A site that mixes oily and charged side chains poses two chemical problems at once. A binder has to fit the nonpolar surface closely enough to exclude water, yet offer a partner to any charge it strips of water. The target here, a MarR-family DNA-binding transcriptional regulator from Alphaproteobacteria, presented such a site.

Target sequence: MDVLELESFLPYRLYRLADAVSREFSKVYKDRHGLTRPEWRTLSGLGQRGTMTATALGEQSAMHKTKVSRAVAELERRRWLTRTTDENDRRVEHLTLTKAGLAAYREMVPLAKAFERELLAKLSASERAAISDGLAALEGALGKG

Starting minibinder, 73 residues: SEDFEAMTKEELKLKIVGAMQNLNADENDYAEIIAVRHRYTPEELEKYLRERQVWIDENRALIAELTRVLNAK

Backbone model:
């Protein structure tokens, strides 16, 4: 069986590193609110951007439509978001955080920032600079500004 | 309807990585659904786990086929 040398293949390394970091971060929202990852992504997307359609959330987060739908249903059960049917297309729903949902999101922001600080504190100043420079270089090469 | 045989080796490698990422994500979601299973009726739980299993199986099959095509080049 031919093996792509995945351990040295940069896209795979980036994915594995991102996955490892995300697993550590997931402890924060699981411990605080008992959220799954799709639920956290839905909460944070709406918290950051305000009202969104389920389609926009799925596209932004690269989530299957059914993962979005299920995450929305749980946040709705918690009374953390409301739905408004689009006037022109009854299959389109606009999702907005309630006061309680926004409060839950706002509680998570400082915890997420603390997680990032603690993660970076494990690195030397030169290591942090190298990571920052490397990420900027890749973003520049991919046309991200 | 994709024609894997027409792809370059580099295109195939990238698709394999993408399929592996999707597989890992769906396996993680499967585990999360079990961890919060008390939120669901038995019918909902069965439906959600089956959906993930279908996606897992599809990605495994995709990885196997892409690997076969890559190795044939």
């Amino acid at each position: 069986m031919d093996v792509l040398e995945l351990e040295s293949f940069l896209p795979y390394r980036l994915y594995r590193l991102a996955d490892a970091v995300s697993r550590e971060f997931s402890k924060v929202y699981k411990d605080r609110h008992g959220l799954t990852r799709p639920e956290w992504r839905t909460l944070s997307g709406l918290g950051q951007r305000g009202t969104m359609t389920a389609t926009a959330l799925g596209e932004q987060s690269a989530m299957h439509k059914t993962k979005v739908s299920r995450a929305v249903a749980e946040l709705e059960r918690r009374r953390w978001l409301t739905r408004t049917t689009d006037e022109n297309d009854r299959r389109v729903e606009h999702l907005t955080l309630t006061k309680a949902g926004l409060a839950a999101y706002r509680e998570m922001v400082p915890l997420a920032k603390a997680f990032e600080r603690e993660l970076l504190a494990k690195l030397s100043a030169s290591e942090r600079a190298a990571i920052s420079d490397g990420l900027a270089a890749l973003e520049g090469a991919l046309g991200k500004g | 309807s994709e024609d894997f045989e027409a792809m370059t080796k580099e295109e195939l490698k990238l698709k394999i990585v993408g399929a592996m990422q999707n597989l890992n994500a769906d396996e993680n979601d499967y585990a999360e659904i079990i961890a919060v299973r008390h939120r669901y009726t038995p019918e909902e739980l069965e439906k959600y786990l089956r959906e993930r299993q279908v996606w897992i199986d599809e990605n495994r099959a995709l990885i196997a086929e892409l690997t076969r095509v890559l190795n044939a080049k």

Every structure and every effect on binding below came from computation, not experiment. Each step made one or two replacements in the current lead, the best design up to that point, and was judged against it.

## Step 1: Y48F

The predicted verdict on Y48F was a gain, making this variant the current lead. The starting binder had no reliable placement on the target, whereas now F48, in its second helix, rested against target R70. An aromatic ring can lie along an arginine, but with no earlier contacts to compare, the benefit of losing the hydroxyl remained unexplained.

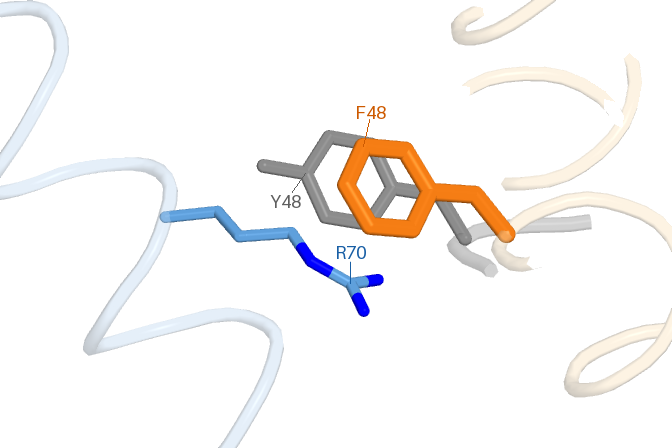
Y48F beside target R70, with the old side chain gray, the new one orange and target residues blue. Here and below, any dashes link polar atoms that lie close in one sampled model; a bond that most other predictions lack is treated as absent in the text.

## Step 2: V17I

Basically, V17I pushed predicted binding sharply downward, and valine stayed. From the binder's first helix, V17 had nestled against target F9 and Y12; with isoleucine, the complex became uncertain. That aromatic patch may have suited the shape of valine too closely to accept an extra carbon.

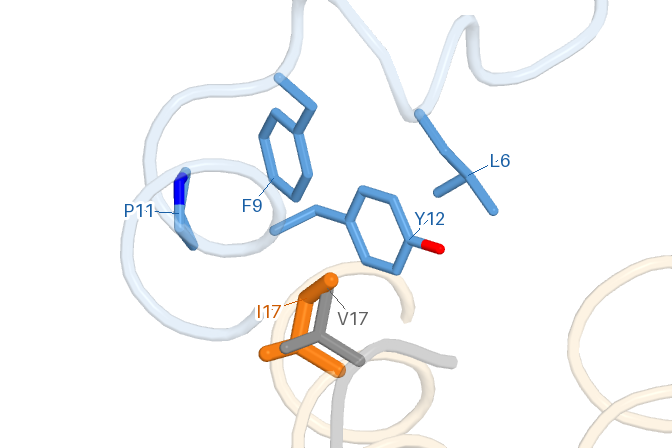
V17I among target L6, F9, P11 and Y12.

## Step 3: E32Y

The binder was altered by E32Y, and its modelled grip loosened greatly. In the first helix, E32 had lain against target K30, T36 and R37, with a salt bridge to K30 and a hydrogen bond to the R37 backbone. Bulky, neutral tyrosine probably could not reproduce these links. The variant had no dependable binding mode and was dropped.

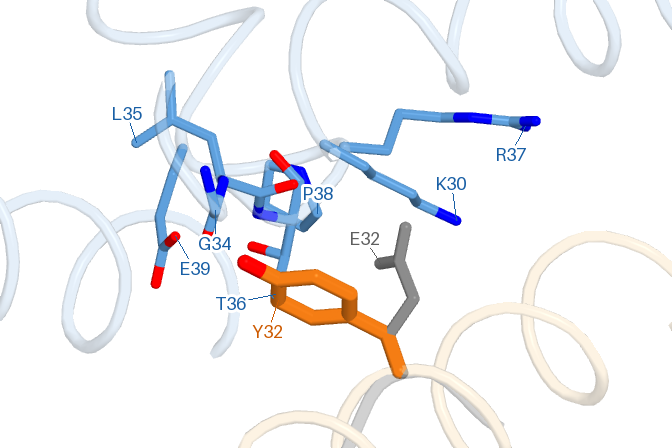
E32Y laid onto the earlier design's pose, near target K30, T36 and R37.

## Step 4: I16S

The I16S mutant looked like a large setback in the prediction and was discarded. I16, in the first helix, had only grazed target L6, yet serine left the binder without a credible placement. So light a contact hardly explained this; perhaps isoleucine supported the binder's own fold.

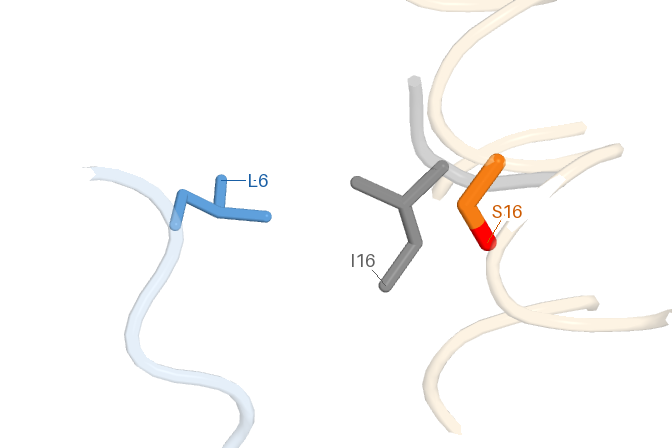
I16S near target L6.

## Step 5: E10T and N71R

For E10T with N71R, the computed verdict was a large gain, and both entered the current lead. Neither original residue had touched the target consistently. Now T10, in the first helix, brushed target F9, and R71, in the second, brushed V3 and L4. These faint contacts did not account for the gain, and neither replacement could be credited alone.

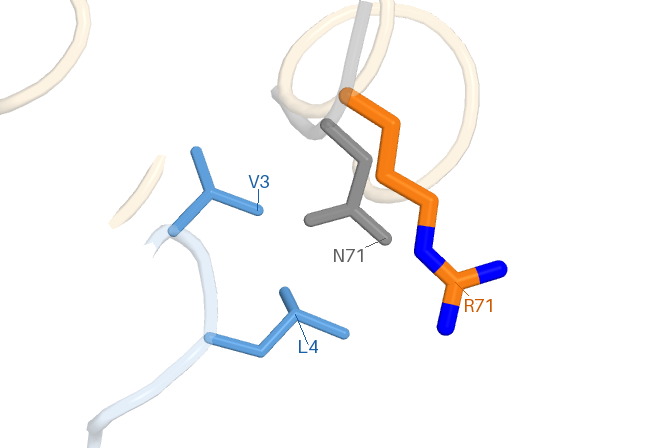
N71R near target V3 and L4.

## Step 6: E51Y

E51Y drove expected binding steeply downward, so glutamate remained. In the second helix, E51 had formed a salt bridge with target R70, while tyrosine found no lasting partner. New contacts elsewhere, including binder D29 with target K67 and binder Y40 with R70, apparently could not make up for the lost charge pair.

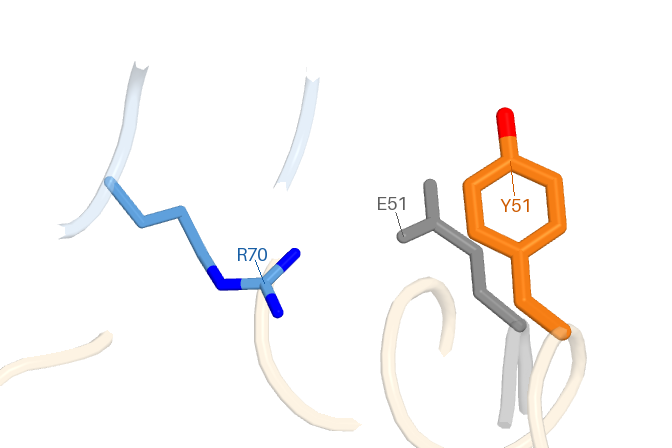
E51Y beside target R70.

## Step 7: R39K

With R39K, the binder's predicted hold became far weaker and its placement unclear, so arginine was kept. From the first helix, R39 had bridged target E39 and E74 and hydrogen-bonded to the G34 backbone, despite the nearby positive R78. Lysine preserved the charge, but probably could not span several partners as arginine's broad guanidinium group did.

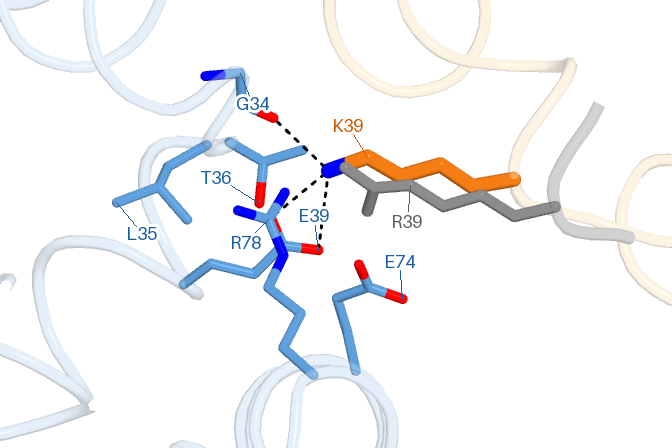
R39K among target G34, E39, E74 and R78.

## Step 8: E32Y

Tried on the lead that now carried T10 and R71, E32Y looked far worse in the model and was rejected. E32 had still been anchored to target K30 and the R37 backbone, and tyrosine again gave no trustworthy complex. The repetition suggested that both leads depended on this carboxylate.

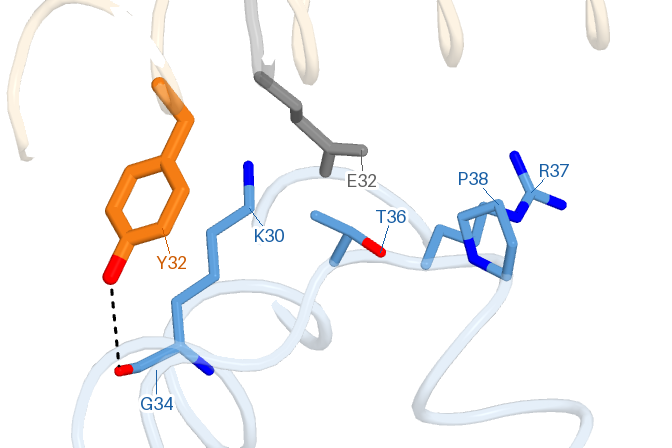
E32Y near target K30, G34, T36, R37 and P38.

## Step 9: V17M and Q21I

V17M and Q21I were assessed together, and the verdict was a large predicted loss; neither was retained. M17 kept valine's contacts with target F9 and Y12 and added L6, while I21 kept glutamine's contact with Y15 and added Y12. Along the same helix, however, binder K13 shifted from target F9 to L4, and binder L14 lost target P11. The new packing may have displaced a better fit.

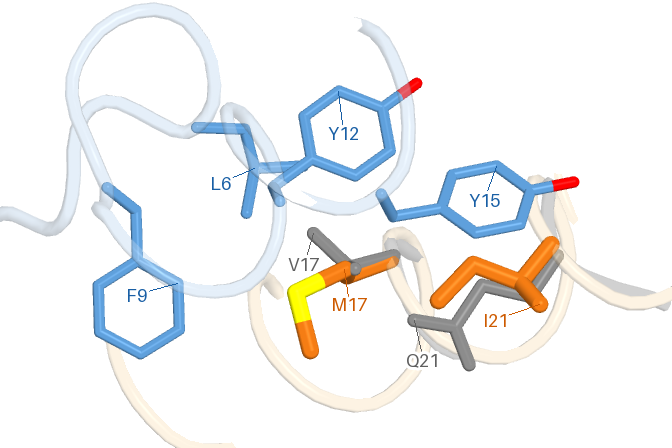
V17M and Q21I near target L6, F9, Y12 and Y15, with the old binder laid onto the new pose.

## Step 10: W55R

In short, W55R sent modelled binding far downward, and tryptophan stayed. Its ring, on the second helix, had leaned on target H64, whereas arginine made no persistent contact. Binder E32 also lost its salt bridge to target K30, although binder D29 gained one to K67. Removing the broad ring may have unsettled the wider interface.

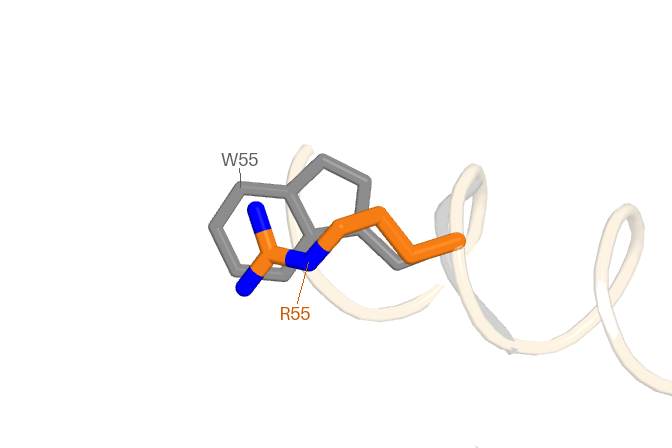
W55R with the old binder laid onto the new pose and no target residue close enough to be drawn.

## Step 11: K13M

The first helix was altered by K13M, which loosened the computed grip and was not adopted. Lysine had lain against target F9; methionine did so too and also reached L6. An oily side chain would seem suited to these neighbours, and the contacts offered no explanation for the loss.

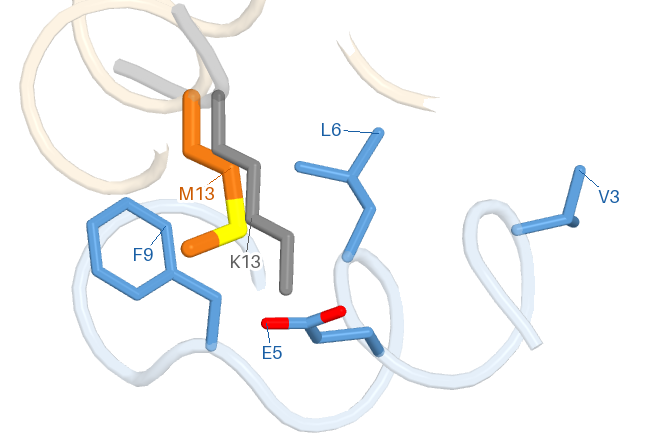
K13M near target V3, E5, L6 and F9.

## Step 12: N28K and R71M

Honestly, the mutant with N28K and R71M looked like a move backward in the prediction, and it was set aside. In the first helix, N28 had skimmed target R23 and R37; K28 paired with D19 but pressed against the positive R23. Binder position 71 merely exchanged light contacts with target V3 and L4 for M1 and V3. Repulsion may have contributed, but the two effects were not separated.

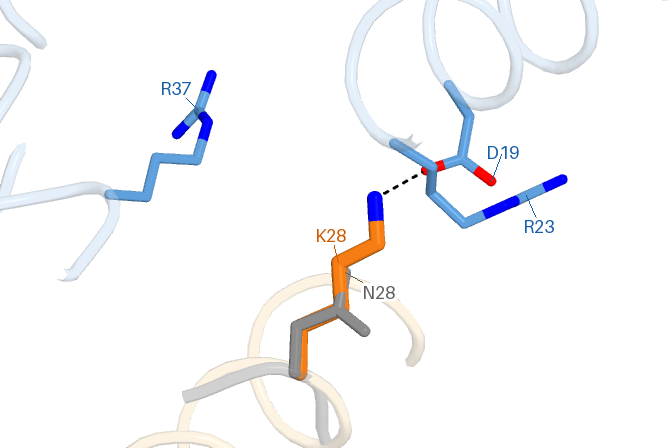
N28K among target D19, R23 and R37.

## Step 13: R39Y and R71M

The modelled verdict on R39Y plus R71M was a heavy loss, leaving the lead unchanged. No reliable complex emerged. R71 had made only glancing contacts, so removing the bridges from R39 to target E39 and E74 seemed the likelier cause, consistent with step 7 though not isolated here.

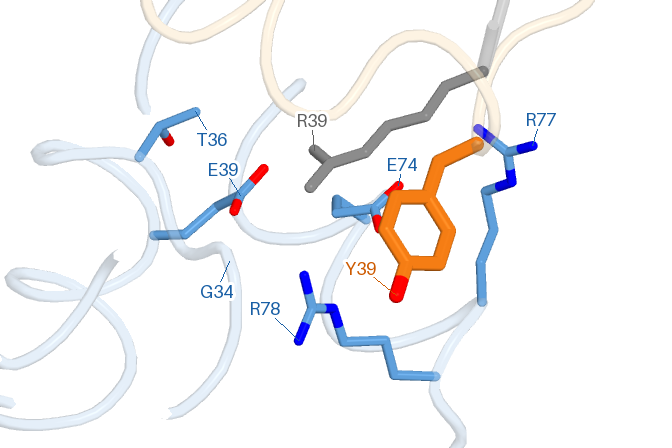
R39Y among target G34, E39, E74, R77 and R78.

## Step 14: D26T

D26T pushed computed binding strongly downward and was not kept. In the first helix, D26 had made a salt bridge to target K67, while neutral threonine held no stable contact. The negative charge was probably what made this position useful.

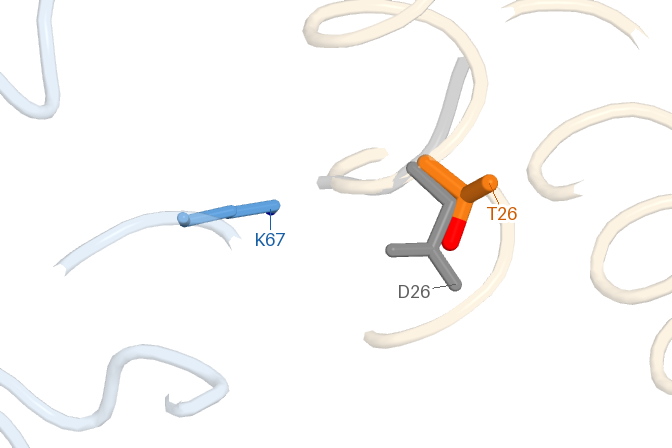
D26T beside target K67.

## Step 15: E32Y and W55Y

The binder received E32Y and W55Y, and its expected grip slackened greatly; both were dropped. E32 had engaged target K30, T36 and R37, and W55 had met H64, but the variant could not be placed with confidence. Since E32Y alone had done the same, this said little about tyrosine at 55.

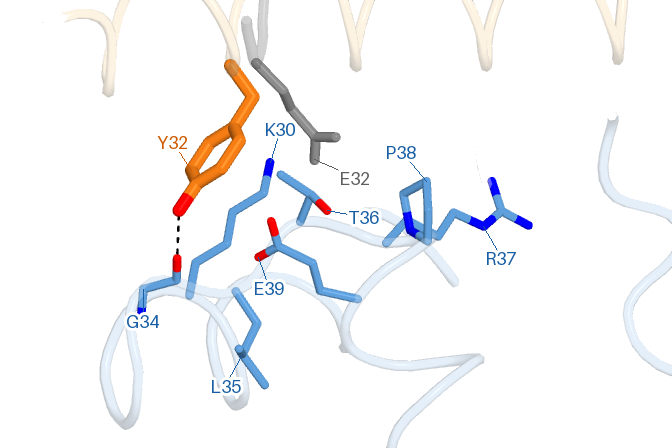
E32Y near target K30, T36, R37 and their neighbours.

## Step 16: R52E

The R52E mutant looked like a large improvement in predicted binding and became the current lead. In the second helix, R52 had held a positive charge close to target R70; glutamate instead formed salt bridges with both K67 and R70. Binder D29 also gained bridges to target R37 and K67 and contact with P38. Charge reversal appeared to turn repulsion into attraction.

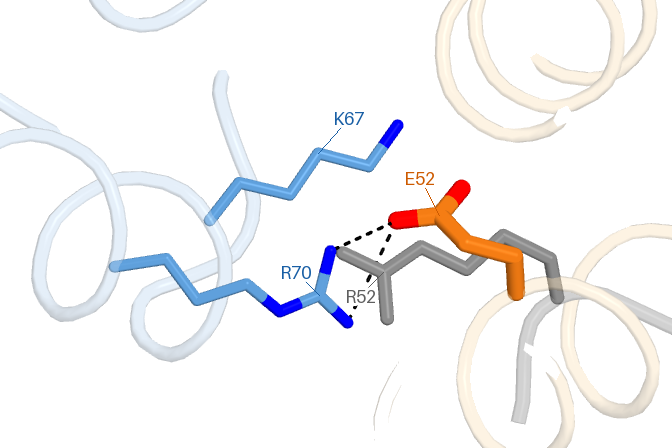
R52E beside target K67 and R70.

## Step 17: Q21I and N28D

For Q21I with N28D, the predicted verdict was a loss, and neither was carried forward. I21 lay against target Y15, as glutamine had. D28 went beyond asparagine's light contacts to pair with target R23, but sat near the negative D19. This mirrored K28, suggesting that either charge met an unfavorable neighbour, although neither was tested alone.

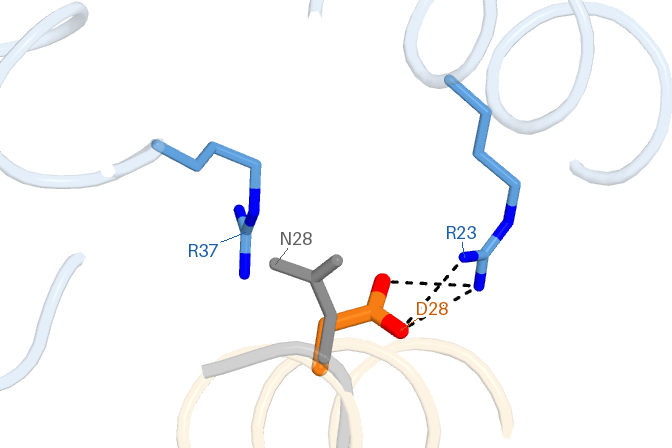
N28D near target R23 and R37.

## The resulting design

The best design overall came from step 16. It carried E10T, Y48F, R52E and N71R, and was predicted to bind far better than the start.

Final sequence: SEDFEAMTKTELKLKIVGAMQNLNADENDYAEIIAVRHRYTPEELEKFLREEQVWIDENRALIAELTRVLRAK

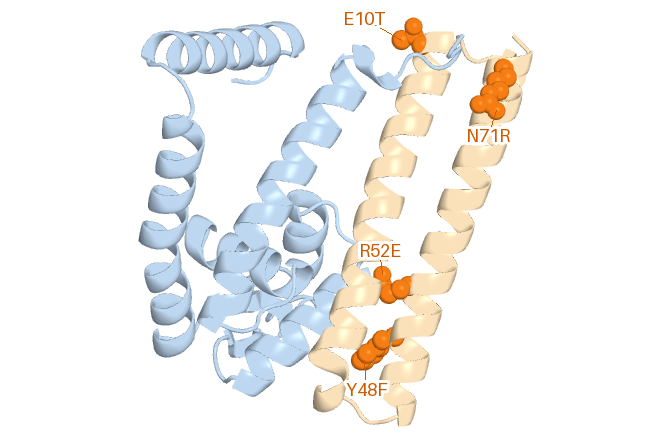
The whole final complex, with the target pale blue, the binder pale orange and side chains that differ from the start as orange spheres.

The predictions favored acidic binder residues opposite the target's basic ones: D26, D29 and E52 around K67, E51 and E52 at R70, and E32 at K30 and the R37 backbone. Opposite target E39 and E74, they favored arginine at binder position 39, where even lysine fell short. Aromatic rings served at F48, against target R70, and W55, against H64, T66 and K67.

On the target's nonpolar patch around L6, F9, P11, Y12 and Y15, the preferred binder placed a compact V17 among K13, L14, M20 and Q21, and retained I16. Near the oppositely charged target D19 and R23, it used neutral asparagines, with N24 hydrogen-bonding to both and N28 left uncharged. T10 and R71 were supported only as a pair. Overall, the predictions argued against giving up established salt bridges, facing target R70 with a positive charge, or adding hydrophobic bulk simply to make more contacts.